# A nanobody against a DUF1488 domain protein, one mutant at a time

The residue that stands out at this site is an aspartate partway along a target helix. It has a second aspartate close by, threonines and a serine around it, and a methionine just beyond. A binder therefore meets negative charge and greasy surface side by side.

The target is a DUF1488 domain-containing protein from Segnochrobactrum spirostomi, possibly one domain of a longer chain. The binder is a nanobody. Every structure here is a computed model, and each effect on binding is a computer's estimate from the modelled interface, not a lab result.

Target: MTLAFPNPSRSLDKMRNAVRFTGYDGMFEVPFLVDVRALVKSPVELRMSDSLETACLDTFDSMRNVIYAAAAKAYQNGRSAPYILTAADIR

Starting nanobody: QVQLQESGGGLVQAGGSLRLSCAASGNTFILFLMGWYRQAPGKEREFVAAITSKGNTFYADSVKGRFTISRDNAKNTVYLQMNSLKPEDTAVYYCASLNEDYWGQGTQVTVSS

Predicted structure:
């Protein structure tokens, strides 16, 4: 079982307050979310707008290696979909 | 593991300028989203400005056009240039790492009328 992340795209899911990204188990697409609070831990009163999105996505891009490792761990360790990564999962 | 130290605060007349600095030490390579908060006596701490590792900046509405956040990654330092200061800007200003939740001790800014 080898989870890979060949598609680097990501986007903010405002309804879920999380950043969406995708892994692949062979040909099978595996959707993931990482909670915004895992990316921006301090209380930040940014408007719900492009400002919050930019801050979250820039931080996601800086933390890709950590986020992908946490996603692979969640996928392998008997967790079931939906895969929603929290601050506790990101170390 | 990370220490943040603010400097540059002080007393200034309304309309004046100050530049705050935040020097980071320790495992500074994990500091991606940096920002400034402030807290006036009897009020809750409020967001002032933030800057991402890519240089994108964000400001509270109350400071837009007057304050500029910047960073020098080679020096592990974040700056807040404060122009056109008002008595309402009087507060303790805190530097923070928003992605890792580290905070400095704060520096006092007092704006006299």
């Amino acid at each position: 079982m080898t989870l890979a992340f060949p598609n680097p795209s990501r986007s903010l899911d405002k309804m879920r307050n999380a950043v969406r990204f995708t892994g692949y188990d062979g040909m099978f697409e595996v959707p993931f979310l990482v909670d915004v609070r895992a990316l921006v831990k301090s209380p930040v009163e940014l408007r719900m707008s492009d400002s919050l999105e930019t801050a979250c996505l820039d931080t996601f891009d800086s933390m890709r290696n950590v986020i992908y490792a946490a996603a692979a761990k969640a996928y392998q360790n008997g967790r079931s979909a939906p895969y929603i990564l929290t601050a506790a999962d990101i170390r | 593991q990370v220490q943040l130290q603010e400097s540059g605060g002080g007393l200034v007349q309304a309309g004046g300028s100050l530049r705050l600095s935040c020097a980071a030490s320790g495992n500074t390579f994990i500091l991606f989203l940096m920002g400034w908060y402030r807290q006036a006596p009897g009020k809750e701490r409020e967001f002032v400005a933030a800057i991402t590792s890519k240089g994108n900046t964000f400001y509270a509405d109350s400071v837009k056009g007057r304050f500029t956040i910047s960073r020098d990654n080679a020096k592990n330092t974040v700056y807040l240039q404060m122009n056109s200061l008002k008595p309402e800007d009087t507060a303790v200003y805190y530097c923070a790492s928003l992605n890792e939740d580290y905070w400095g001790q704060g520096t006092q800014v007092t704006v006299s009328s």

Residues are counted straight along each chain, not in an antibody numbering scheme. The aspartate is D58, its neighbour is D61, and the methionine is M63. In the starting model, the binder's T52, K54 and N56, all in CDR2, contacted D58, while F32 in CDR1 lay against S62 and M63 of the target. CDR3 ran past the target's K41 and S42. The starting nanobody was the first reference. Each mutant below was built on the reference of the moment, and replaced it only where I say so.

## 1. F29S + F32P + N99Y

Provided F29S, F32P and N99Y were present together, the binder's hold on the target was predicted to tighten, so this mutant became the reference. Residue 29, in CDR1, had no steady target contact before or after. At 32, phenylalanine had packed on S62 and M63, and proline packed on T59 and M63 instead. The larger change was in CDR3, where N99 had made only glancing contact. Y99 lay against L39, T59, M63 and R91, and its backbone hydrogen-bonded to R91. A broad aromatic ring suits such a mixed, partly greasy surface, which probably helped, though the three replacements were not separated.

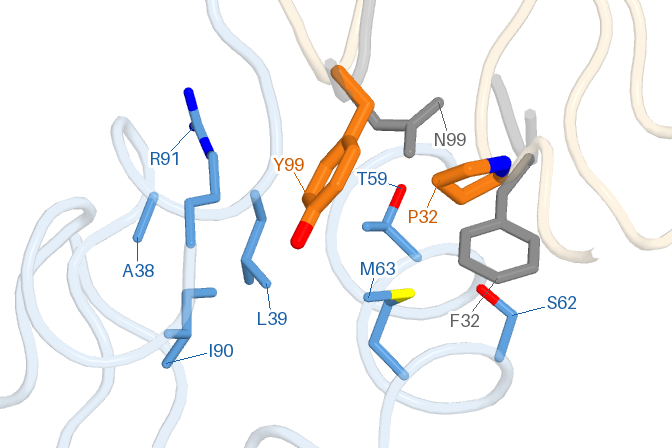
Close-up of F32P and N99Y, with the old side chains in gray, the new ones in orange and target residues including L39, T59, M63 and R91 in blue. Dashes in these pictures mark polar contacts in a single prediction; only those that persist from model to model count as bonds in the text.

## 2. S97V

With S97V in place, binding to the target was predicted to be far weaker than for the reference, which stayed as it was. S97 opens the binder's CDR3 contacts, and its backbone had hydrogen-bonded to the target's K41. The model of the valine mutant was too uncertain to read any contacts from it. Valine has a backbone too, so the lost bond is not explained by the side chain's chemistry alone. One possible inference is that the bulkier, greasy side chain was poorly tolerated here.

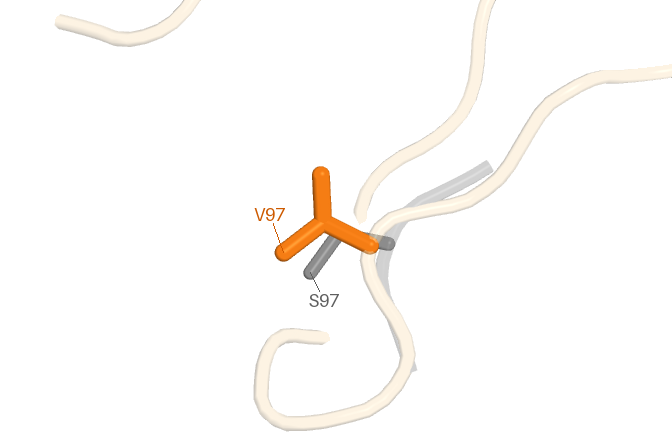
Close-up of S97V, where no target residue is close enough to be drawn.

## 3. L33W + S53N + K54Y

For the L33W + S53N + K54Y variant, predicted affinity for the target fell far below the reference, which was kept. In the reference, L33 of CDR1 packed on V40 and A55, S53 of CDR2 only grazed D58 and S62, and K54 formed salt bridges with D58 and D61. No trustworthy interface was modelled for the mutant. Tyrosine carries no positive charge to pair with the two aspartates, which is a likely part of the loss. The much larger tryptophan and the asparagine came along with it, so the blame can't be divided.

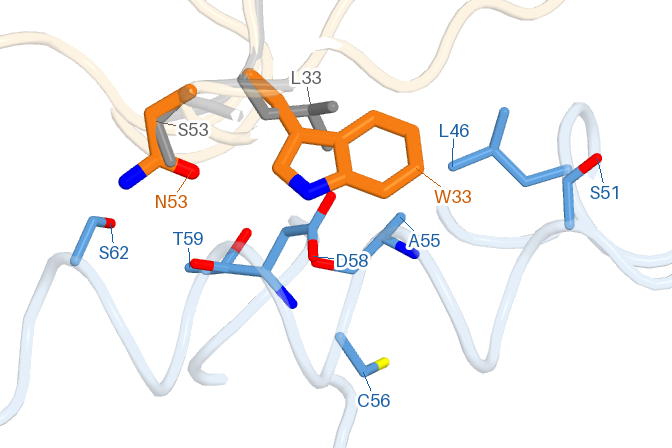
Close-up of L33W and S53N, laid onto the earlier design's pose, with target residues including A55, D58, T59 and S62.

## 4. L33G + F58I + Y99E

As for L33G + F58I + Y99E, the binder ended up binding much worse by prediction, and the reference stood. Three greasy or aromatic contacts were altered at once: L33 on V40 and A55, F58 of CDR2 on L46, S51, T54 and A55, and Y99 on L39, T59, M63 and R91. The new contacts could not be read with any confidence. Glycine has no side chain to pack, and glutamate swaps an aromatic ring for charge, so a loss of greasy contact is the natural inference. Which replacement mattered most is unknown.

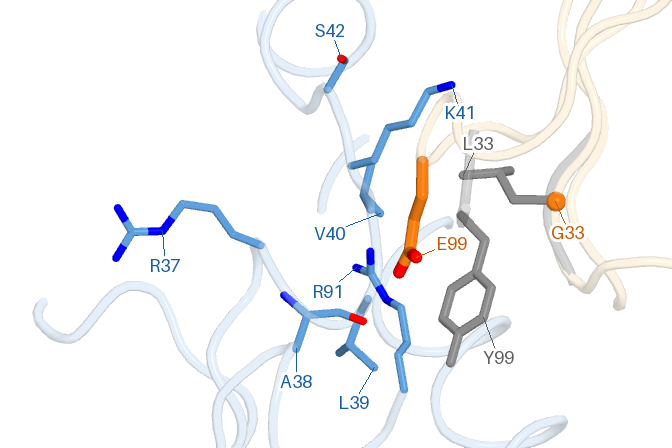
Close-up of L33G and Y99E, laid onto the earlier design's pose, with target residues including L39, V40, K41 and R91.

## 5. K54R + L98N + Y99N

Provided K54R, L98N and Y99N were all present, the binder's hold was predicted to loosen severely, so the reference did not change. K54R kept the positive charge that had paired with D58 and D61. L98, in CDR3, had bonded to K41 backbone to backbone, and Y99 had covered L39, T59, M63 and R91. The modelled interface was too unsure to show what replaced these contacts. Asparagine at 99 is smaller and has no ring, so lost packing there is a plausible reason, but not an isolated one.

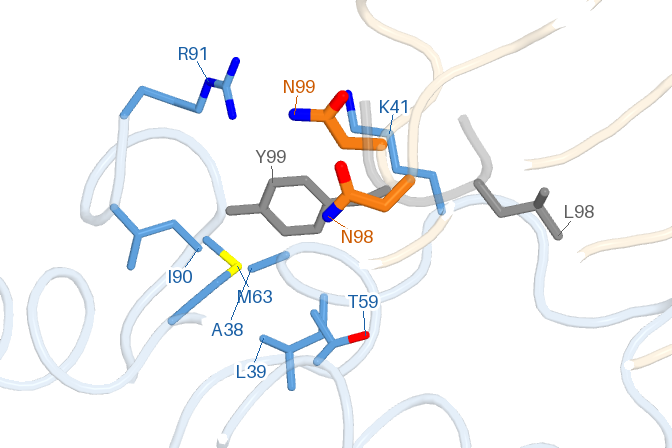
Close-up of L98N and Y99N, with target residues including L39, K41, T59, M63 and R91.

## 6. S53R + L98P + Y99N

With S53R, L98P and Y99N in place, binding was predicted to be far weaker than for the reference, which carried on. S53 had sat lightly near D58 and S62, L98 had held K41 through a backbone-to-backbone hydrogen bond, and Y99 had supplied the aromatic packing. The mutant's pose was not dependable. Proline lacks the backbone NH that other residues can offer to a hydrogen bond, so it may have disturbed the strand-like contact at 98. Y99N was there as well, so that stays a guess.

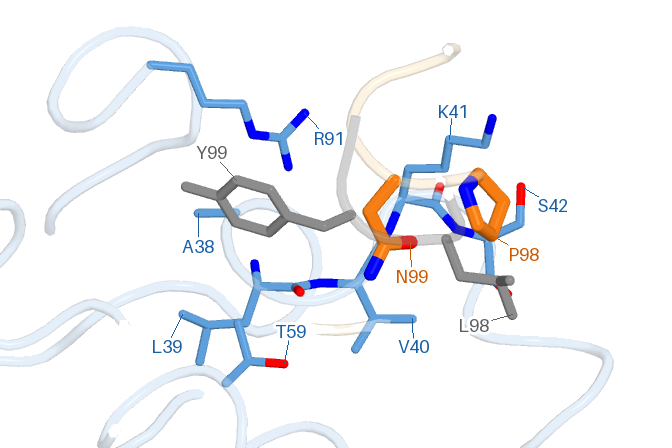
Close-up of L98P and Y99N, laid onto the earlier design's pose, with target residues including L39, K41, S42 and R91.

## 7. P32F + F58Y + Y99N

For the P32F + F58Y + Y99N variant, predicted affinity dropped far below that of the reference, and nothing was carried forward. P32 had packed on T59 and M63, F58 on L46, S51, T54 and A55, and Y99 on its patch around L39 and M63. No reliable set of new contacts came out of the model. F58Y is the mildest change in shape, adding one hydroxyl to a ring in a largely greasy spot. The mutant doesn't show whether that polar group, the changes at 32 and 99, or all of them did the harm.

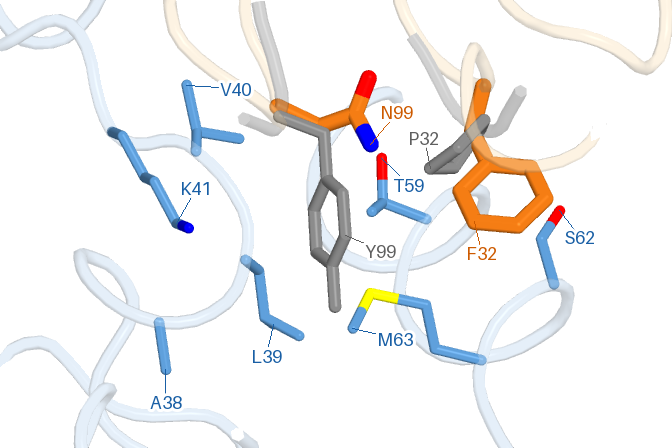
Close-up of P32F and Y99N, with target residues including L39, K41, T59, S62 and M63.

## 8. P32F + N56R + Y99N

As for P32F + N56R + Y99N, the binder ended up binding worse by prediction, and the reference was retained. This time the contacts could be read. F32 packed on S62 and M63, R56 formed a salt bridge with D58 while still packing on T54, and S53 gained a hydrogen bond to S62. Against that, N99 only brushed past L39, V40, K41 and T59, its backbone bond to R91 was gone, and E100 had left R91. The extra charge pairing evidently didn't make up the difference. Lost aromatic packing at 99 is the likeliest reason, though three replacements moved together.

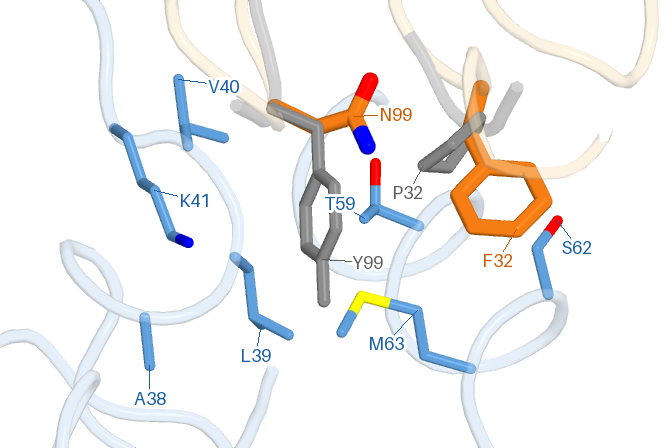
Close-up of P32F and Y99N, with target residues including L39, V40, T59, S62 and M63.

## 9. K54R + N56S + Y99N

Provided K54R, N56S and Y99N were combined, the binder's hold was predicted to loosen greatly, leaving the reference in place. K54 had paired with D58 and D61, N56 had hydrogen-bonded to D58 and packed on T54, and Y99 had covered L39, T59, M63 and R91. The modelled complex gave no dependable new contacts. Arginine keeps the charge and serine can still hydrogen-bond, so the loss of the ring at 99 is the most obvious chemical change. That is an inference, since nothing here isolates it.

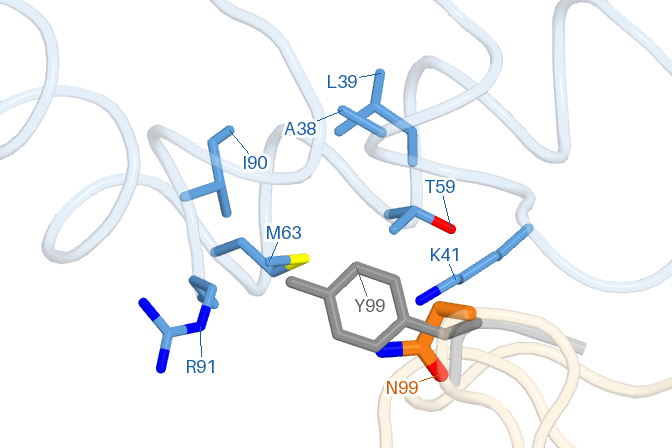
Close-up of Y99N, with target residues including L39, T59, M63, I90 and R91.

## 10. I30E + N56Y + L98D

With I30E, N56Y and L98D in place, binding was predicted to be far weaker than for the reference, which remained. I30 in CDR1 had packed on M63, N56 had hydrogen-bonded to D58, and L98 had bonded to K41 through its backbone. The new interface could not be modelled with confidence. Glutamate at 30 sets a charged group where a greasy one had met a methionine, a poor match that may have contributed. The other two replacements may have done as much.

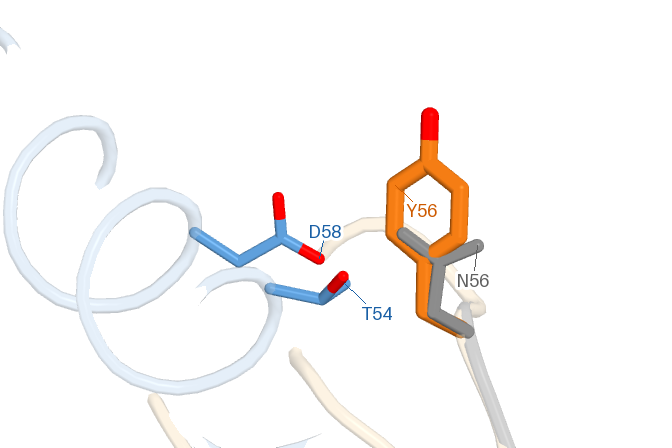
Close-up of N56Y, laid onto the earlier design's pose, with target residues T54 and D58.

## 11. D101A

For the D101A variant, predicted affinity for the target fell relative to the reference, which was kept. D101, late in CDR3, had formed a salt bridge with the target's K41. Alanine still packed on K41 but has no charge to pair with it, and the backbone hydrogen bond from S97 to K41 disappeared too. This was a single replacement, so the drop belongs to it. The lost charge pairing is the simplest explanation.

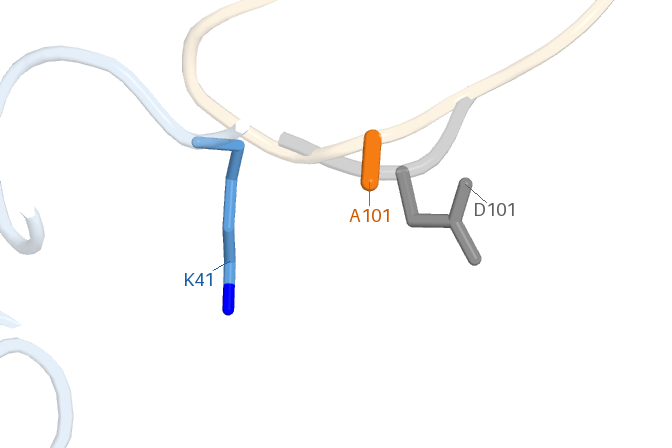
Close-up of D101A, with target residue K41.

## 12. I30F

As for I30F, the binder ended up binding much worse by prediction, so the reference stayed put. I30 had packed on M63. Phenylalanine is also greasy, yet the mutant gave no interface worth reading. Greasiness alone was therefore not enough at this position. The larger ring may simply not have fitted, although the contacts can't confirm that.

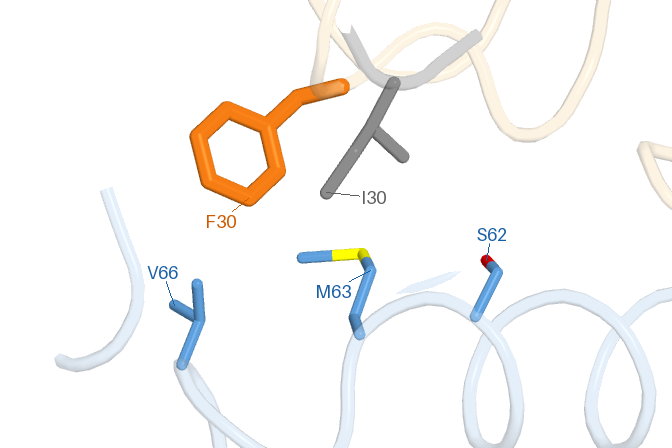
Close-up of I30F, with target residues S62, M63 and V66.

## 13. T52N + S53H + F58H

Provided T52N, S53H and F58H were present, the hold on the target was predicted to loosen drastically, and the reference was unchanged. All three sit in or beside CDR2. T52 had hydrogen-bonded to D58 and packed on it, S53 had barely met D58 and S62, and F58 had packed on L46, S51, T54 and A55. The mutant's contacts were too uncertain to interpret. Histidine is more polar than phenylalanine, so weaker greasy packing at 58 is a fair inference, with the other two replacements as confounders.

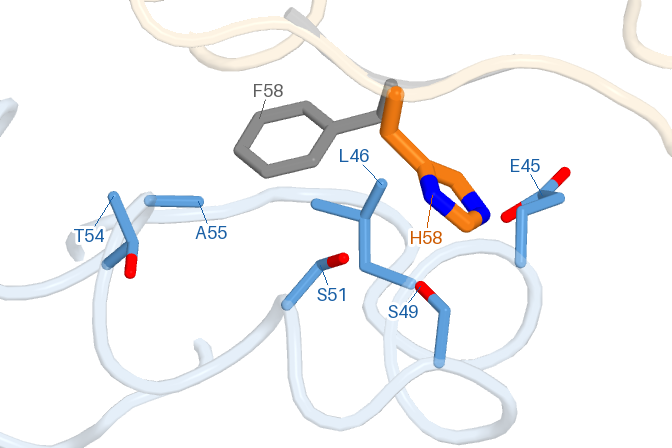
Close-up of F58H, laid onto the earlier design's pose, with target residues including L46, S51, T54 and A55.

## 14. I30T

With I30T in place, binding was predicted to be weaker than for the reference, which went forward unaltered. Threonine still packed on M63, as isoleucine had. Elsewhere, F47 in the framework traded E45 for V44 and M48, F58 let go of L46, and S97 lost its backbone bond to K41. Threonine is smaller and more polar than isoleucine, so its contact with the methionine was probably poorer, even though the same residue was touched.

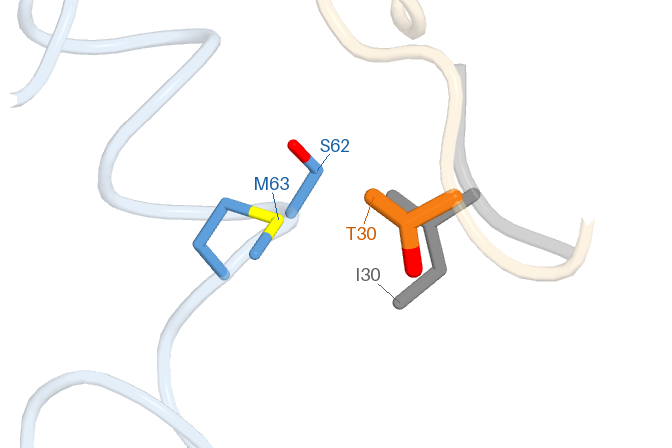
Close-up of I30T, with target residues S62 and M63.

## 15. L33V + L98M + E100I

For the L33V + L98M + E100I variant, predicted affinity fell far below the reference, which was not displaced. L33 had packed on V40 and A55, L98 had bonded to K41 through its backbone, and E100 had lain against R91. The first two replacements stayed greasy. E100I removed a negative charge next to an arginine, which is the sharpest chemical change and perhaps the costliest. No confident contacts were modelled, so that can't be checked.

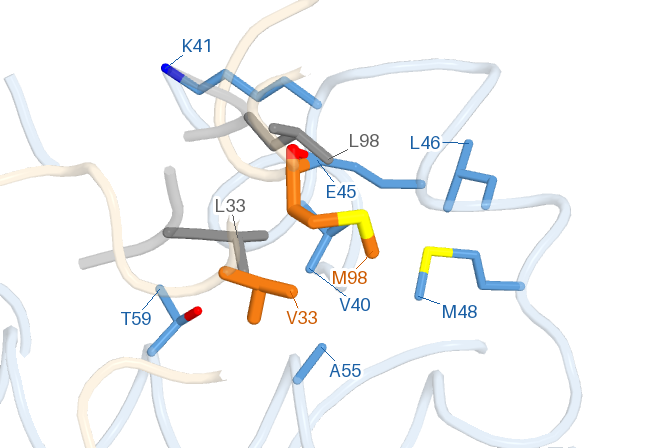
Close-up of L33V and L98M, with target residues including V40, K41, L46 and A55.

## 16. S53E

As for S53E, the binder ended up binding better by prediction, and this mutant became the reference. S53 had only skimmed D58 and S62. E53 formed a hydrogen bond to S62, while L33 gave up its packing on A55. Glutamate is longer than serine and can hydrogen-bond, so reaching S62 is the likely source of the gain. That held despite the negative charge of D58 nearby. As a lone replacement, it earns the credit itself.

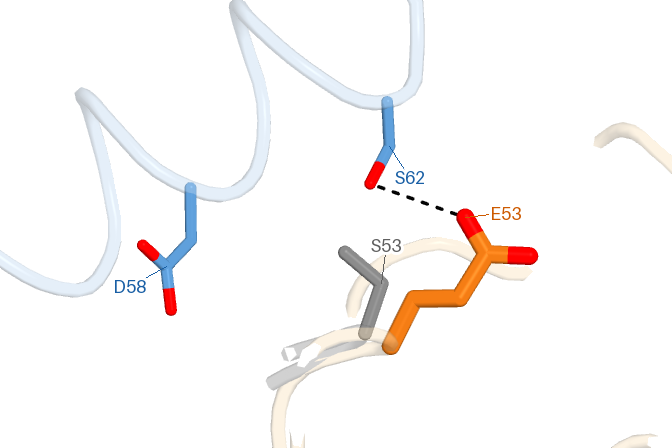
Close-up of S53E, with target residues D58 and S62.

## 17. T52N

Provided T52N was present, the binder's hold was predicted to loosen by a wide margin, so the S53E design remained the reference. T52 had both hydrogen-bonded to D58 and packed on it. Asparagine can hydrogen-bond as well, so polarity alone doesn't account for the result. Its different size and shape may have upset the contact, but the model offered no reliable pose to test this.

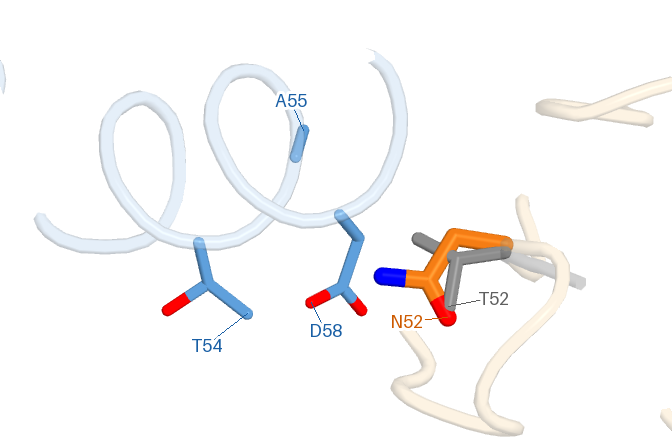
Close-up of T52N, laid onto the earlier design's pose, with target residues T54, A55 and D58.

## 18. S29L + E53P + Y99R

With S29L, E53P and Y99R in place, binding was predicted to be far weaker than for the reference, which was kept. L29 found no steady contact. P53 packed on D58 and S62 but lost the hydrogen bond to S62. The side chain of R99 hydrogen-bonded to the backbone of A38 and still packed on L39, T59 and M63, but contact with I90 and the backbone bond to R91 were gone. P32 also came away from T59 and M63. Arginine puts positive charge near the target's K41 and R91, which may have hurt, alongside the other changes.

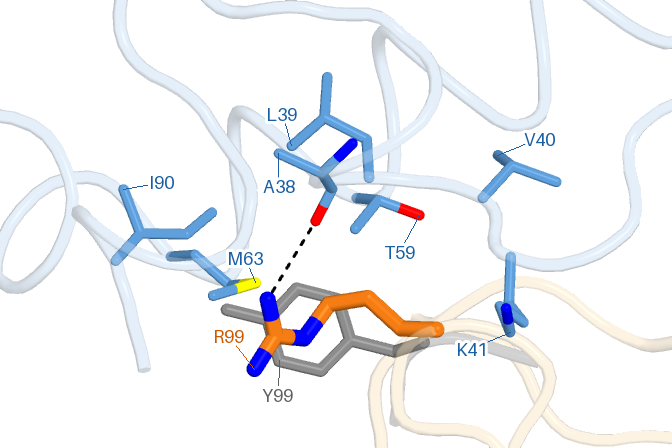
Close-up of Y99R, with target residues including A38, L39, K41, T59 and M63.

## 19. L33I + N56S + Y99W

For the L33I + N56S + Y99W variant, predicted affinity for the target rose relative to the reference, and this mutant took its place. I33 made only light contact with L39, A55 and T59, where L33 had packed on V40. S56 kept the hydrogen bond to D58 but not the packing on T54. W99 held everything Y99 had: L39, T59, M63, I90 and the backbone bond to R91. L98 gained packing on V40, while K54 kept its salt bridge with D61 and lost the one with D58. Tryptophan's larger aromatic surface may explain the gain, but the three replacements were not tested apart.

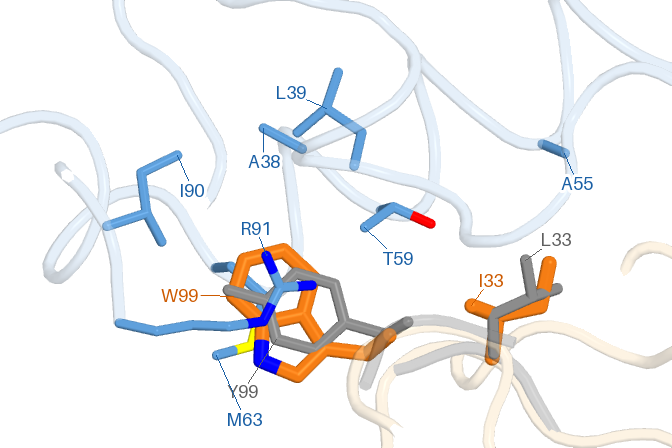
Close-up of L33I and Y99W, with target residues including L39, A55, T59, M63 and R91.

## The design that came out on top

The last mutant was the best overall, and its predicted binding was far better than that of the starting nanobody. It differs from the start by F29S, F32P, L33I, S53E, N56S and N99W.

Final nanobody: QVQLQESGGGLVQAGGSLRLSCAASGNTSILPIMGWYRQAPGKEREFVAAITEKGSTFYADSVKGRFTISRDNAKNTVYLQMNSLKPEDTAVYYCASLWEDYWGQGTQVTVSS

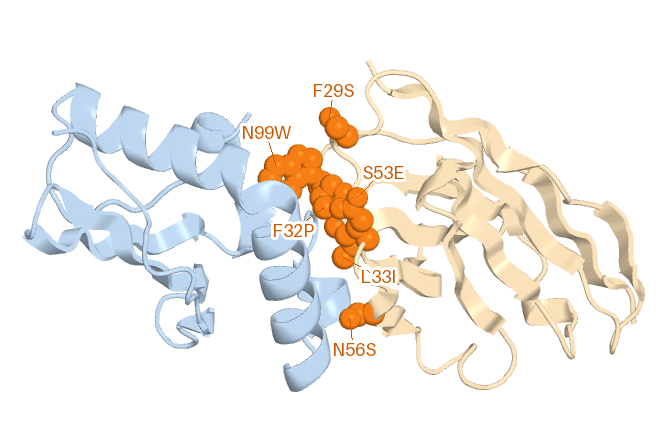
The whole final complex, with the target in pale blue, the binder in pale orange and the side chains that differ from the start shown as orange spheres.

## What this target wants from a binder

The predictions favor a broad aromatic side chain at 99, lying across L39, T59, M63 and I90. Tyrosine and then tryptophan appeared in improved designs, while asparagine, glutamate and arginine appeared only in weaker ones. All of those changes came in groups, so the case is consistent but not isolated.

Around the aspartates, they favor T52 against D58, lysine at 54 for its positive charge, and a small hydrogen-bonding residue at 56, where both asparagine and serine served. T52N failed on its own. K54R and K54Y failed only in company, so arginine is unproven there, not excluded. At 53, glutamate is the clearest single gain, through S62.

On the greasy side, they favor isoleucine at 30, since threonine and phenylalanine each lost alone. They also favor keeping F58 against L46, S51, T54 and A55, though its replacements were never tried singly. Leucine and isoleucine both worked at 33, and proline at 32 sat in every improved design, again without a test of its own.

Along CDR3, S97 and D101 are best left alone, the latter for the negative charge it offered K41. L98 and E100 look worth keeping too, on weaker evidence. The things to avoid are a small or charged residue at 99, extra bulk at 30 and 97, and the loss of acid facing K41.